Substitutions in a nanobody modelled against the inner membrane protein DUF1819

Target, DUF1819 (possibly a single domain of it): MQNLEYSAGAVSKGFWFQEFKKYTEMIKIGKTEGEIRELQERENILMASSPSYGKRIISEISKRRKVLSKEIVKLFFDLDISNQKLINLLGIMITDRLFFEYIYEVYRENIILGTKDFEDSSTRIFFKNKSEQSKKVAGFTEQTKKRLGTAYKTYLKEANLLEEENGILIYHKPIMDLQLEAEMKKPSFYSYFKALTGVA

Starting nanobody: QVQLQESGGGLVQPGGSLRLSCAASGSISEIVLMGWYRQAPGKQREPVAISWIGGPPNYAEPVKGRFTISRDNAQNKVYLQMNSLKPEDTAVYYCWLLGPGGPPSSWGQGTQVTVSS

Backbone model:
């Protein structure tokens, strides 16, 4: 389902793993999306630094949750932290086409090639190629593209797909729980599974 | 529905310490949050410290490094250790929870903390 328009929205959206986890806990105990919004607005249960920031967090996390299957959501609390972070990343990949393509065209390709070190040049080449393919991406300023690259790098680091060693970022494959793997191999998630694992 | 009782407030000098206690009773099956809110005179009630199940606690910026929330899950109690107290910490402190039964329909009496020389 990749008919989304390209977006630069990642420049203002954190990985927000702890917030994703807290939101998912509230869903698990039967709260609706509307109830969670109201609790954040009235009681600031996420302790956001401003009301507008809190609204942005809730809105984004709600979108990530809506695109996940109920089977994946049920698994969430049975998984280790690393796999919980992969589920949050999956929500980002499904809701952000440009980021998904970054994973597929940059991360996946380097995993297949066995590349050790992440290089910022990979990101610059990605945006150059996308600008040739899309008027929307070509219209992003160079500063916007730089900020997107920083955000994507942060997402990969937070999801344990990049690890910093002595100032150098190193690619890592995910160690995926077998139950999560089985759910991601289903047709609706298979392209994201390929992106994260390098399989054909 | 869970019943909450706050205690441990009082009058203390600047730089002093207090430990607040909140006893939870009633039906508690899947509490995801227990925490402390405070309301200073003329201000809105605000969260101070929140203990989420399965994660690190969160603190309001003005109290980081001075306040510590802790839980005793066996006794269904939440504590707030308040050190290096300042006059700005003067407020009524309320315990609060979030679970399947929802938050309380109204806030209780709370416990008064007064920091004054």
């Amino acid at each position: 389902m990749q008919n989304l328009e390209y977006s630069a929205g990642a420049v203002s959206k954190g990985f927000w793993f702890q917030e994703f986890k807290k939101y998912t806990e509230m869903i698990k105990i039967g709260k609706t999306e509307g109830e969670i919004r109201e609790l954040q607005e009235r009681e600031n249960i996420l302790m956001a630094s401003s009301p507008s920031y809190g609204k942005r967090i809730i809105s984004e996390i709600s979108k990530r949750r809506k695109v996940l299957s109920k089977e994946i959501v049920k698994l969430f609390f049975d998984l280790d932290i690393s796999n919980q972070k992969l589920i949050n990343l999956l929500g980002i990949m499904i809701t952000d086409r440009l980021f998904f393509e970054y994973i597929y065209e940059v991360y996946r390709e380097n995993i297949i090639l066995g590349t050790k070190d992440f290089e910022d040049s990979s990101t610059r080449i990605f945006f150059k190629n996308k600008s040739e393919q899309s008027k929307k991406v070509a219209g992003f300023t160079e500063q916007t593209k730089k900020r997107l690259g920083t955000a994507y790098k942060t997402y990969l680091k937070e999801a344990n797909l990049l690890e910093e060693e002595n100032g150098i970022l190193i690619y890592h494959k995910p160690i995926m729980d077998l139950q999560l793997e089985a759910e991601m191999k289903k047709p609706s998630f298979y392209s994201y599974f390929k992106a994260l694992t390098g399989v054909a | 529905q869970v019943q909450l009782q706050e205690s441990g407030g009082g009058l203390v000098q600047p730089g002093g310490s207090l430990r607040l206690s909140c006893a939870a009773s009633g039906s508690i099956s899947e509490i995801v949050l227990m925490g402390w809110y405070r309301q200073a005179p003329g201000k809105q009630r605000e969260p101070v410290a929140i203990s989420w199940i399965g994660g690190p606690p969160n603190y309001a910026e003005p109290v980081k490094g001075r306040f510590t929330i802790s839980r005793d899950n066996a006794q269904n109690k939440v504590y707030l250790q308040m050190n290096s107290l300042k006059p700005e910490d003067t407020a009524v402190y309320y315990c609060w929870l979030l679970g399947p039964g929802g938050p309380p329909s109204s806030w209780g009496q709370g416990t008064q903390v007064t920091v004054s020389s």

The site was largely helical, with nonpolar target residues (Met26, Ile29, Leu39, Ile45, Met47) lying among charged ones (Lys21, Lys22, Glu25, Lys31, Glu43). The nanobody met it with all three CDR loops and with framework residues Tyr37 and Pro47. Numbering runs sequentially along each chain and follows no antibody scheme. No experiment underlies what follows: structures and binding outcomes alike were computed. Each round modified the running best, initially the starting nanobody, and was compared with it.

1. The variant with glycine in place of Leu98 was predicted to bind far less strongly and was set aside. This CDR3 leucine had rested against the target's Met26, Lys31 and Leu39, whereas the variant could not be placed on the target with confidence. Removing the side chain probably emptied a nonpolar contact and loosened the loop.

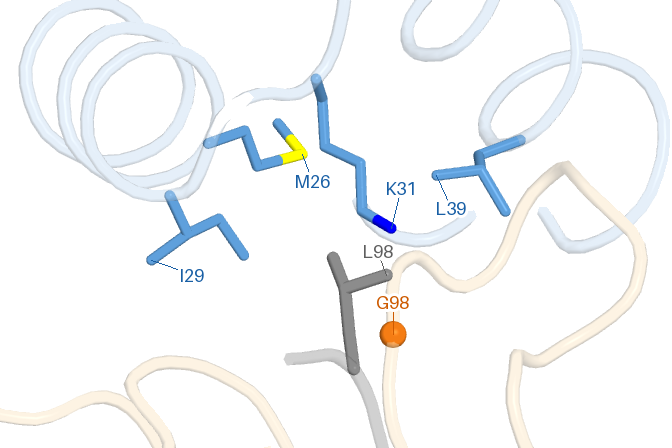
Glycine in place of Leu98, laid onto the earlier pose, with the old side chain gray, the new residue orange and target residues Met26, Ile29, Lys31 and Leu39 blue. Throughout, dashed lines are the polar contacts of just the one model drawn; only those that persist from model to model count as bonds in the text.

2. With phenylalanine in place of Trp52, the computed verdict was impairment, and tryptophan stayed. In CDR2, the tryptophan had spanned the target's Lys22, Met26 and Ile45; the smaller ring apparently could not reach Ile45. The nanobody also lost the hydrogen bond from Asn58 to target Lys22 and the contact of Pro100 with target Ile29.

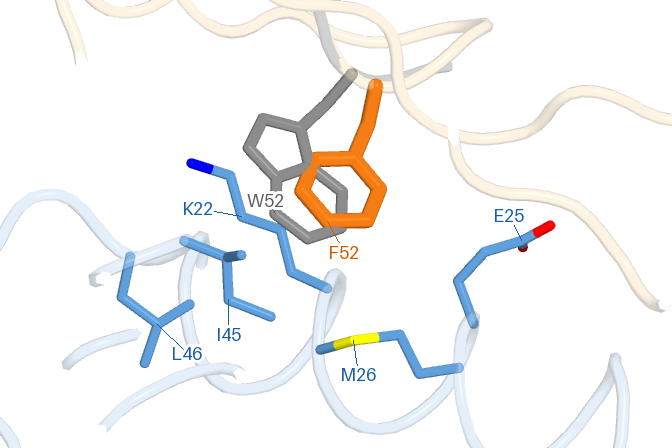
Phenylalanine in place of Trp52, with target Lys22, Glu25, Met26, Ile45 and Leu46.

3. In the model, glutamate in place of Gly54, threonine in place of Pro56 and phenylalanine in place of Leu98 together appeared neutral, and none was kept. The backbone hydrogen bond at position 54 moved from target Lys21 to Glu25, and the glutamate lay against Glu25 and Phe77. Thr56 hydrogen-bonded to target Gln18 and Lys22, while Phe98 retained the leucine's partners. CDR2 gained further hydrogen bonds, but framework Pro47 left target Asn44. Gains and costs may have cancelled, although the individual effects could not be separated.

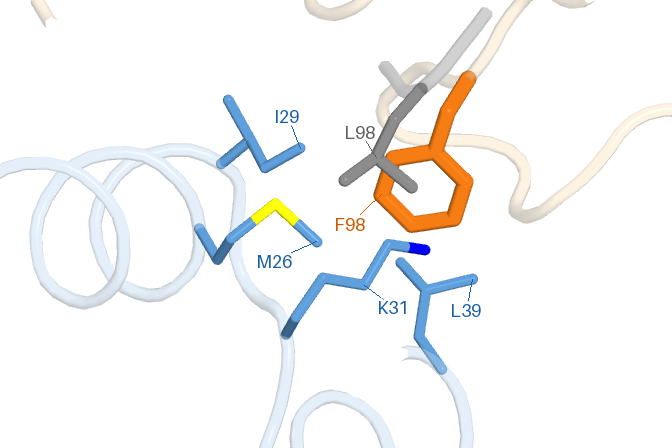
Phenylalanine in place of Leu98, with target Met26, Ile29, Lys31 and Leu39.

4. The variant with leucine in place of Val32 was expected to bind about as strongly, so valine remained. The longer CDR1 side chain kept its contact with target Ile29 and also reached Glu25 and Met26. The nanobody's Leu98, however, lost touch with target Lys31, which may have offset the extra packing.

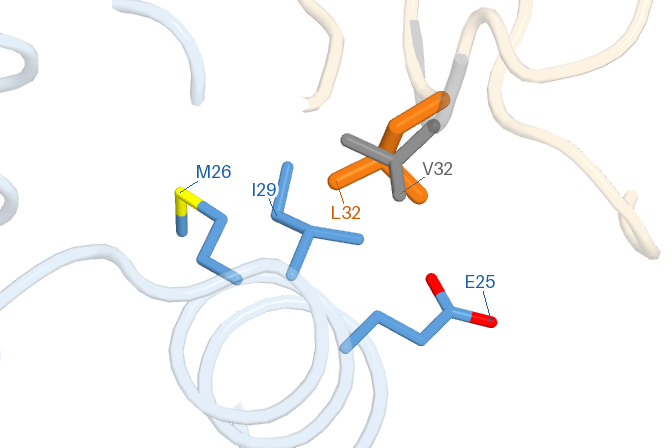
Leucine in place of Val32, with target Glu25, Met26 and Ile29.

5. When tyrosine was introduced in place of Trp52, the predicted verdict was severe impairment, and it was discarded. Tyrosine touched only target Lys22, giving up both Met26 and Ile45. Since phenylalanine had kept Met26, the added hydroxyl was plausibly ill suited to this nonpolar surface, compounding the loss of the broad indole ring.

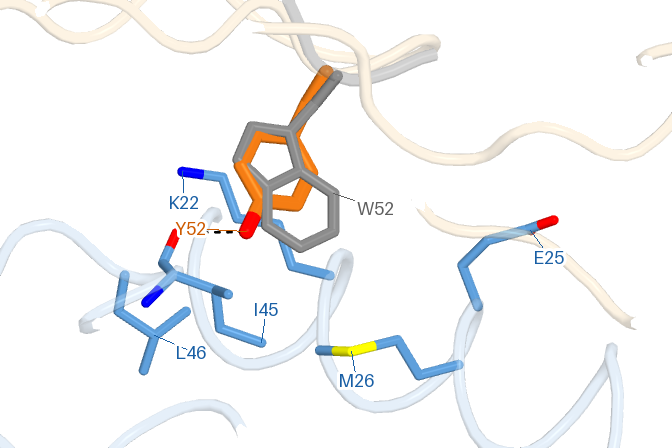
Tyrosine in place of Trp52, with target Lys22, Glu25, Met26, Ile45 and Leu46.

6. By computation, phenylalanine in place of Val32 appeared to compromise binding and was not retained. Like valine, it lay against target Ile29. Although the nanobody's Pro56 now met target Gln18, Leu98 parted from target Met26 and Pro100 from Ile29, suggesting that the rigid ring disturbed the adjacent CDR3.

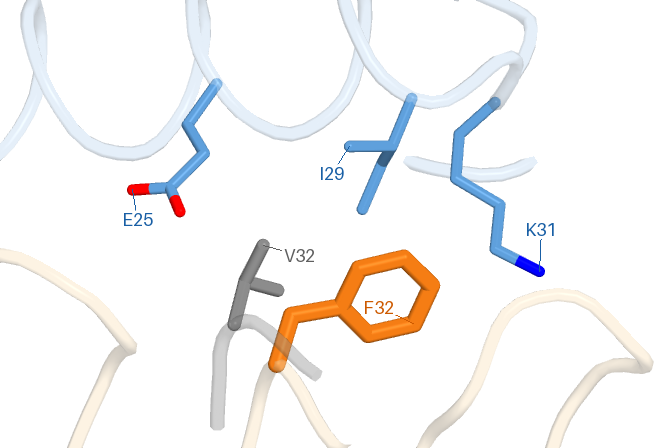
Phenylalanine in place of Val32, with target Glu25, Ile29 and Lys31.

7. The variant with proline in place of Val32 was modelled as binding less strongly and was dropped. Contact with target Ile29 survived, but CDR3 again suffered: Trp96, Leu98 and Pro100 lost target Leu39, Met26 and Ile29, respectively. Proline's constrained backbone may have altered how CDR1 supported its neighbouring loop.

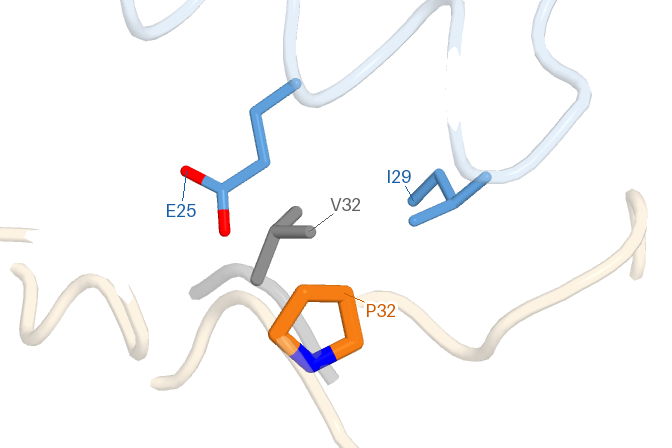
Proline in place of Val32, with target Glu25 and Ile29.

8. With valine in place of Pro103, the computed verdict was improvement, and this became the running best. Proline had only grazed target Lys31, whereas the backbone of Val103 hydrogen-bonded to it, as did that of Pro100. Gly101 formed a main-chain hydrogen bond with the backbone of target Ile29, and Trp52 gained Glu25. Releasing the proline constraint probably let CDR3 present its backbone more favorably, outweighing the packing lost by Leu33, Trp96 and Pro100 on target Ile45, Leu39 and Ile29, respectively.

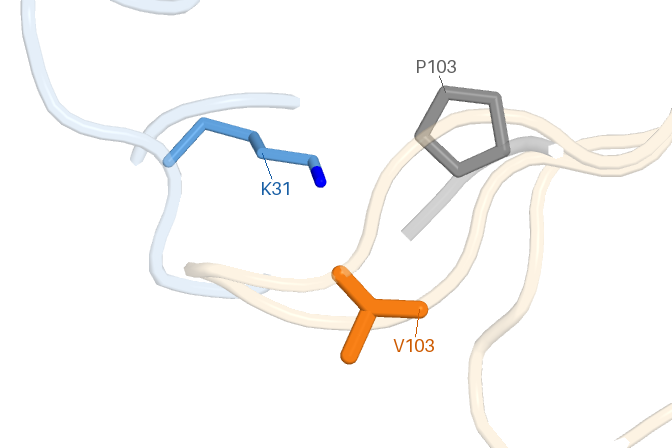
Valine in place of Pro103, with the old binder laid onto the new pose and target Lys31 drawn.

9. In the model, arginine in place of Gly54 appeared to compromise binding severely, and the Val103 design stood. The glycine backbone had hydrogen-bonded to target Lys21; with arginine, no reliable complex emerged. Because glutamate had been accommodated here, albeit with other substitutions, the likely difficulty was arginine's length or its positive charge near Lys21.

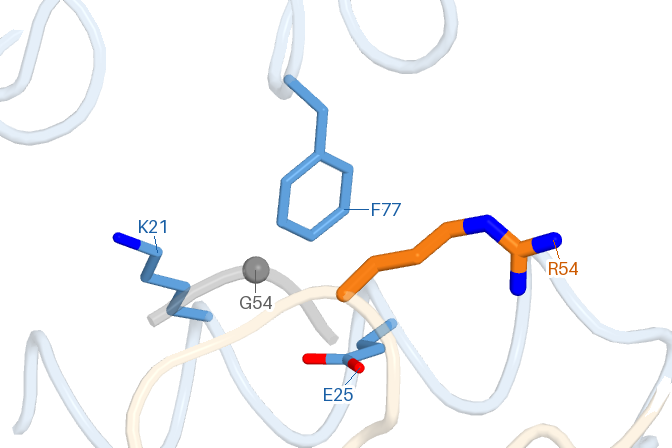
Arginine in place of Gly54, laid onto the earlier pose, with target Lys21, Glu25 and Phe77.

10. The variant with methionine in place of Pro100 was predicted to bind more strongly and became the running best. Methionine merely brushed target Ile29 and Lys31, and the backbone hydrogen bond to Lys31 passed from position 100 to Gly101. These contacts did not readily explain the gain, though removing another proline may have helped CDR3 settle.

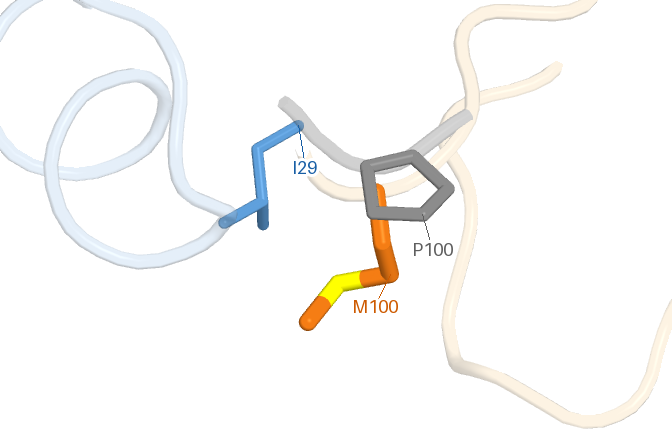
Methionine in place of Pro100, with target Ile29.

11. With leucine in place of Ile53, threonine in place of Gly54 and serine in place of Asn58, the computed verdict was improvement, and all three were carried forward. Leu53 preserved the isoleucine's packing and backbone hydrogen bond with target Glu25. Thr54 gave up the backbone bond to target Lys21 but kept that to Glu25, added a side-chain bond to Glu25, and rested on Phe77. Ser58 stayed against target Met47 while losing the asparagine's hydrogen bond and packing with Lys22. Threonine's hydroxyl and methyl plausibly suited an acid beside an aromatic ring, but no single substitution could be credited.

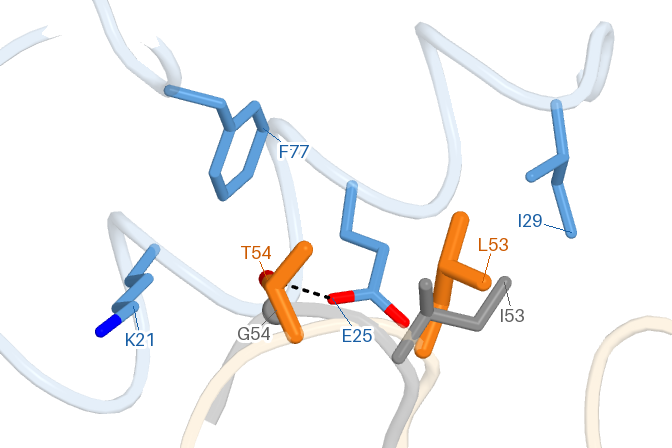
Threonine in place of Gly54 and leucine in place of Ile53, with target Lys21, Glu25, Ile29 and Phe77.

12. By computation, isoleucine in place of Thr54 appeared neutral, and threonine was retained. Isoleucine lacked the hydroxyl bond to target Glu25 but kept the backbone bond and packed against Glu25, Lys28 and Phe77. The neighbouring Gly55 also bonded to Glu25 through its backbone. The hydroxyl thus seemed replaceable by other contacts.

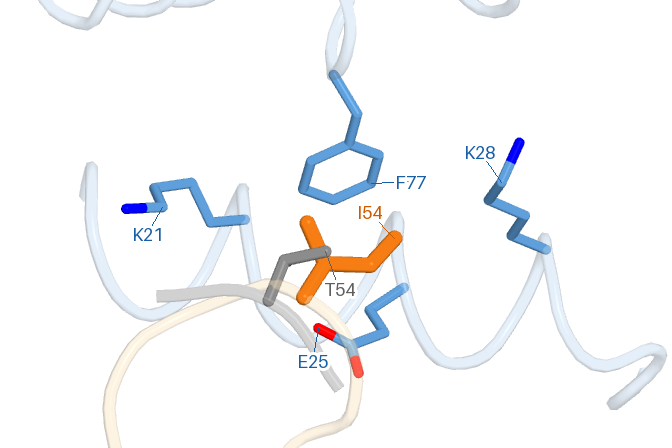
Isoleucine in place of Thr54, with target Lys21, Glu25, Lys28 and Phe77.

13. The variant with aspartate in place of Leu33, arginine in place of Gly55 and alanine in place of Ser105 was expected to bind far less strongly and was rejected. No dependable pose was obtained. Previously, Leu33 had packed against target Ile29, Gly55 had skimmed Lys21, and Ser105 had hydrogen-bonded to Glu43. A charge at a nonpolar contact, a bulky cation near lysine and a missing hydroxyl were each possible causes.

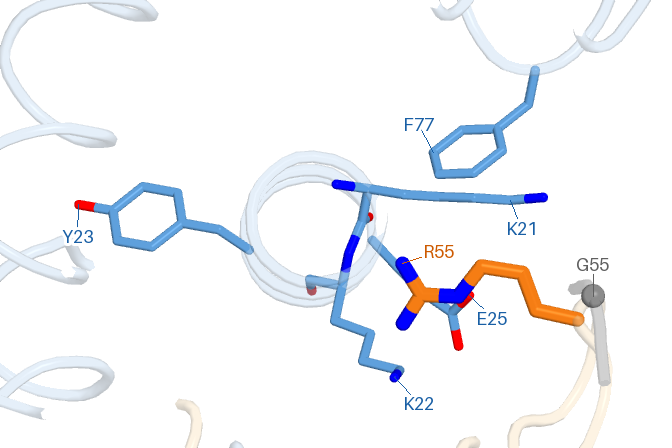
Arginine in place of Gly55, laid onto the earlier pose, with target Lys21, Lys22, Tyr23, Glu25 and Phe77.

14. When lysine was introduced in place of Gly102, the predicted verdict was essentially no change, and glycine stayed. The glycine had scarcely reached target Lys31 and Glu35. Lysine lay against Glu35 but formed no salt bridge, so its complementary charge seemingly added little.

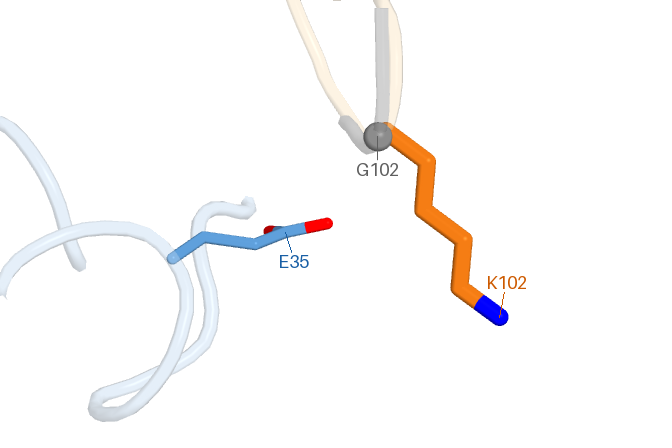
Lysine in place of Gly102, with target Glu35.

15. In the model, glycine in place of Ser105 appeared to compromise binding, and serine was kept. Its hydrogen bond to target Glu43 vanished, and glycine made no lasting contact. The nanobody's Trp96 also lost its hydrogen bond to Glu43, and Leu33 left target Ile29. Serine probably both engaged the carboxylate and steadied this end of CDR3.

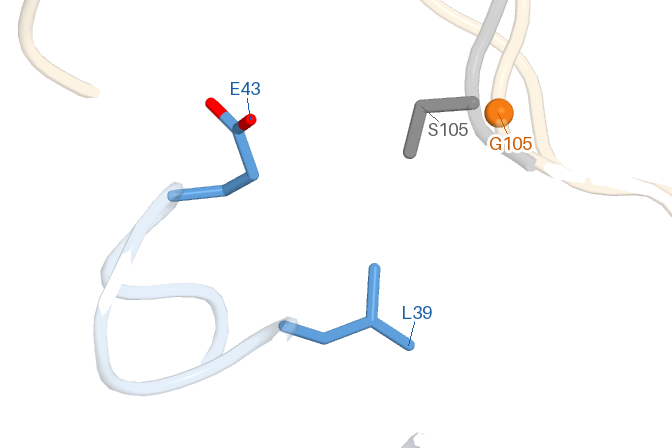
Glycine in place of Ser105, with target Leu39 and Glu43.

16. The variant with asparagine in place of Gly101 was predicted to bind about as strongly and was not adopted. Both residues hydrogen-bonded through the main chain to target Lys31 and to the backbone of Ile29. Asparagine tolerates many conformations favored by glycine, which may explain why these bonds persisted.

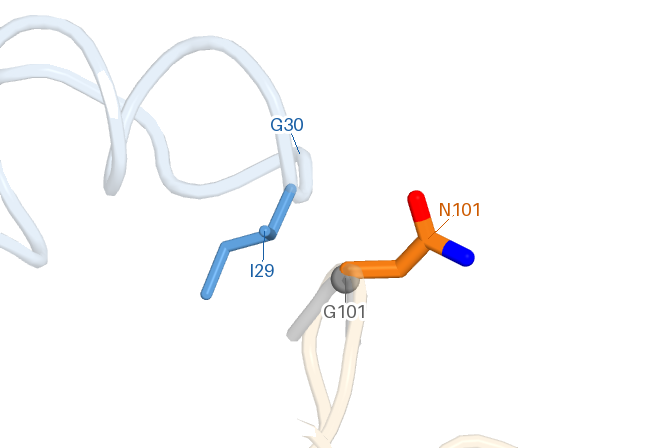
Asparagine in place of Gly101, with target Ile29 and Gly30.

The overall best design came from round 11 and carried Leu53, Thr54, Ser58, Met100 and Val103. It was predicted to bind far better than the starting nanobody, with a confidently modelled interface.

Final nanobody: QVQLQESGGGLVQPGGSLRLSCAASGSISEIVLMGWYRQAPGKQREPVAISWLTGPPSYAEPVKGRFTISRDNAQNKVYLQMNSLKPEDTAVYYCWLLGMGGVPSSWGQGTQVTVSS

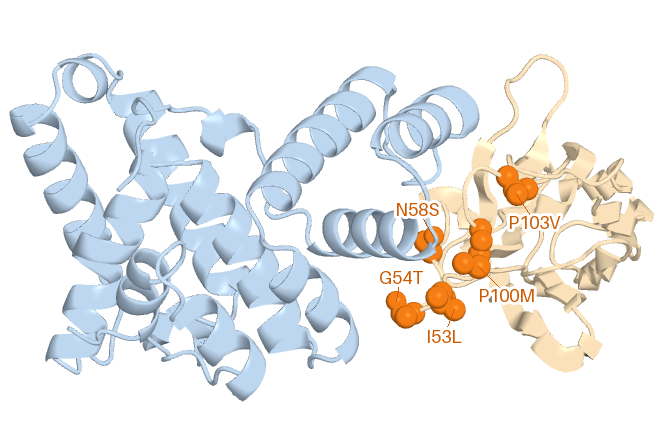
The final complex, with the target pale blue, the nanobody pale orange and side chains that differ from the start as orange spheres.

Against this target, the predictions favored nonpolar anchors bordered by hydrogen bonds. The nanobody needed tryptophan at 52, across target Lys22, Glu25, Met26 and Ile45, and a substantial hydrophobic side chain at 98, against Lys31 and Leu39. Valine or leucine suited position 32, beside target Ile29. Leu33, Pro47 and Ile50 supplied further packing, though none was varied alone.

Among polar contacts, the predictions favored serine at 105, which engaged target Glu43 together with Tyr37 and Trp96. Threonine or isoleucine served at 54, beside target Glu25 and Phe77. Target Lys31 was held largely by the CDR3 backbone at 99, 101 and 103, in a loop that fared better with methionine and valine than with proline at 100 and 103. The models argued against smaller aromatic rings at 52, phenylalanine or proline at 32, arginine at 54, and glycine at 98 or 105.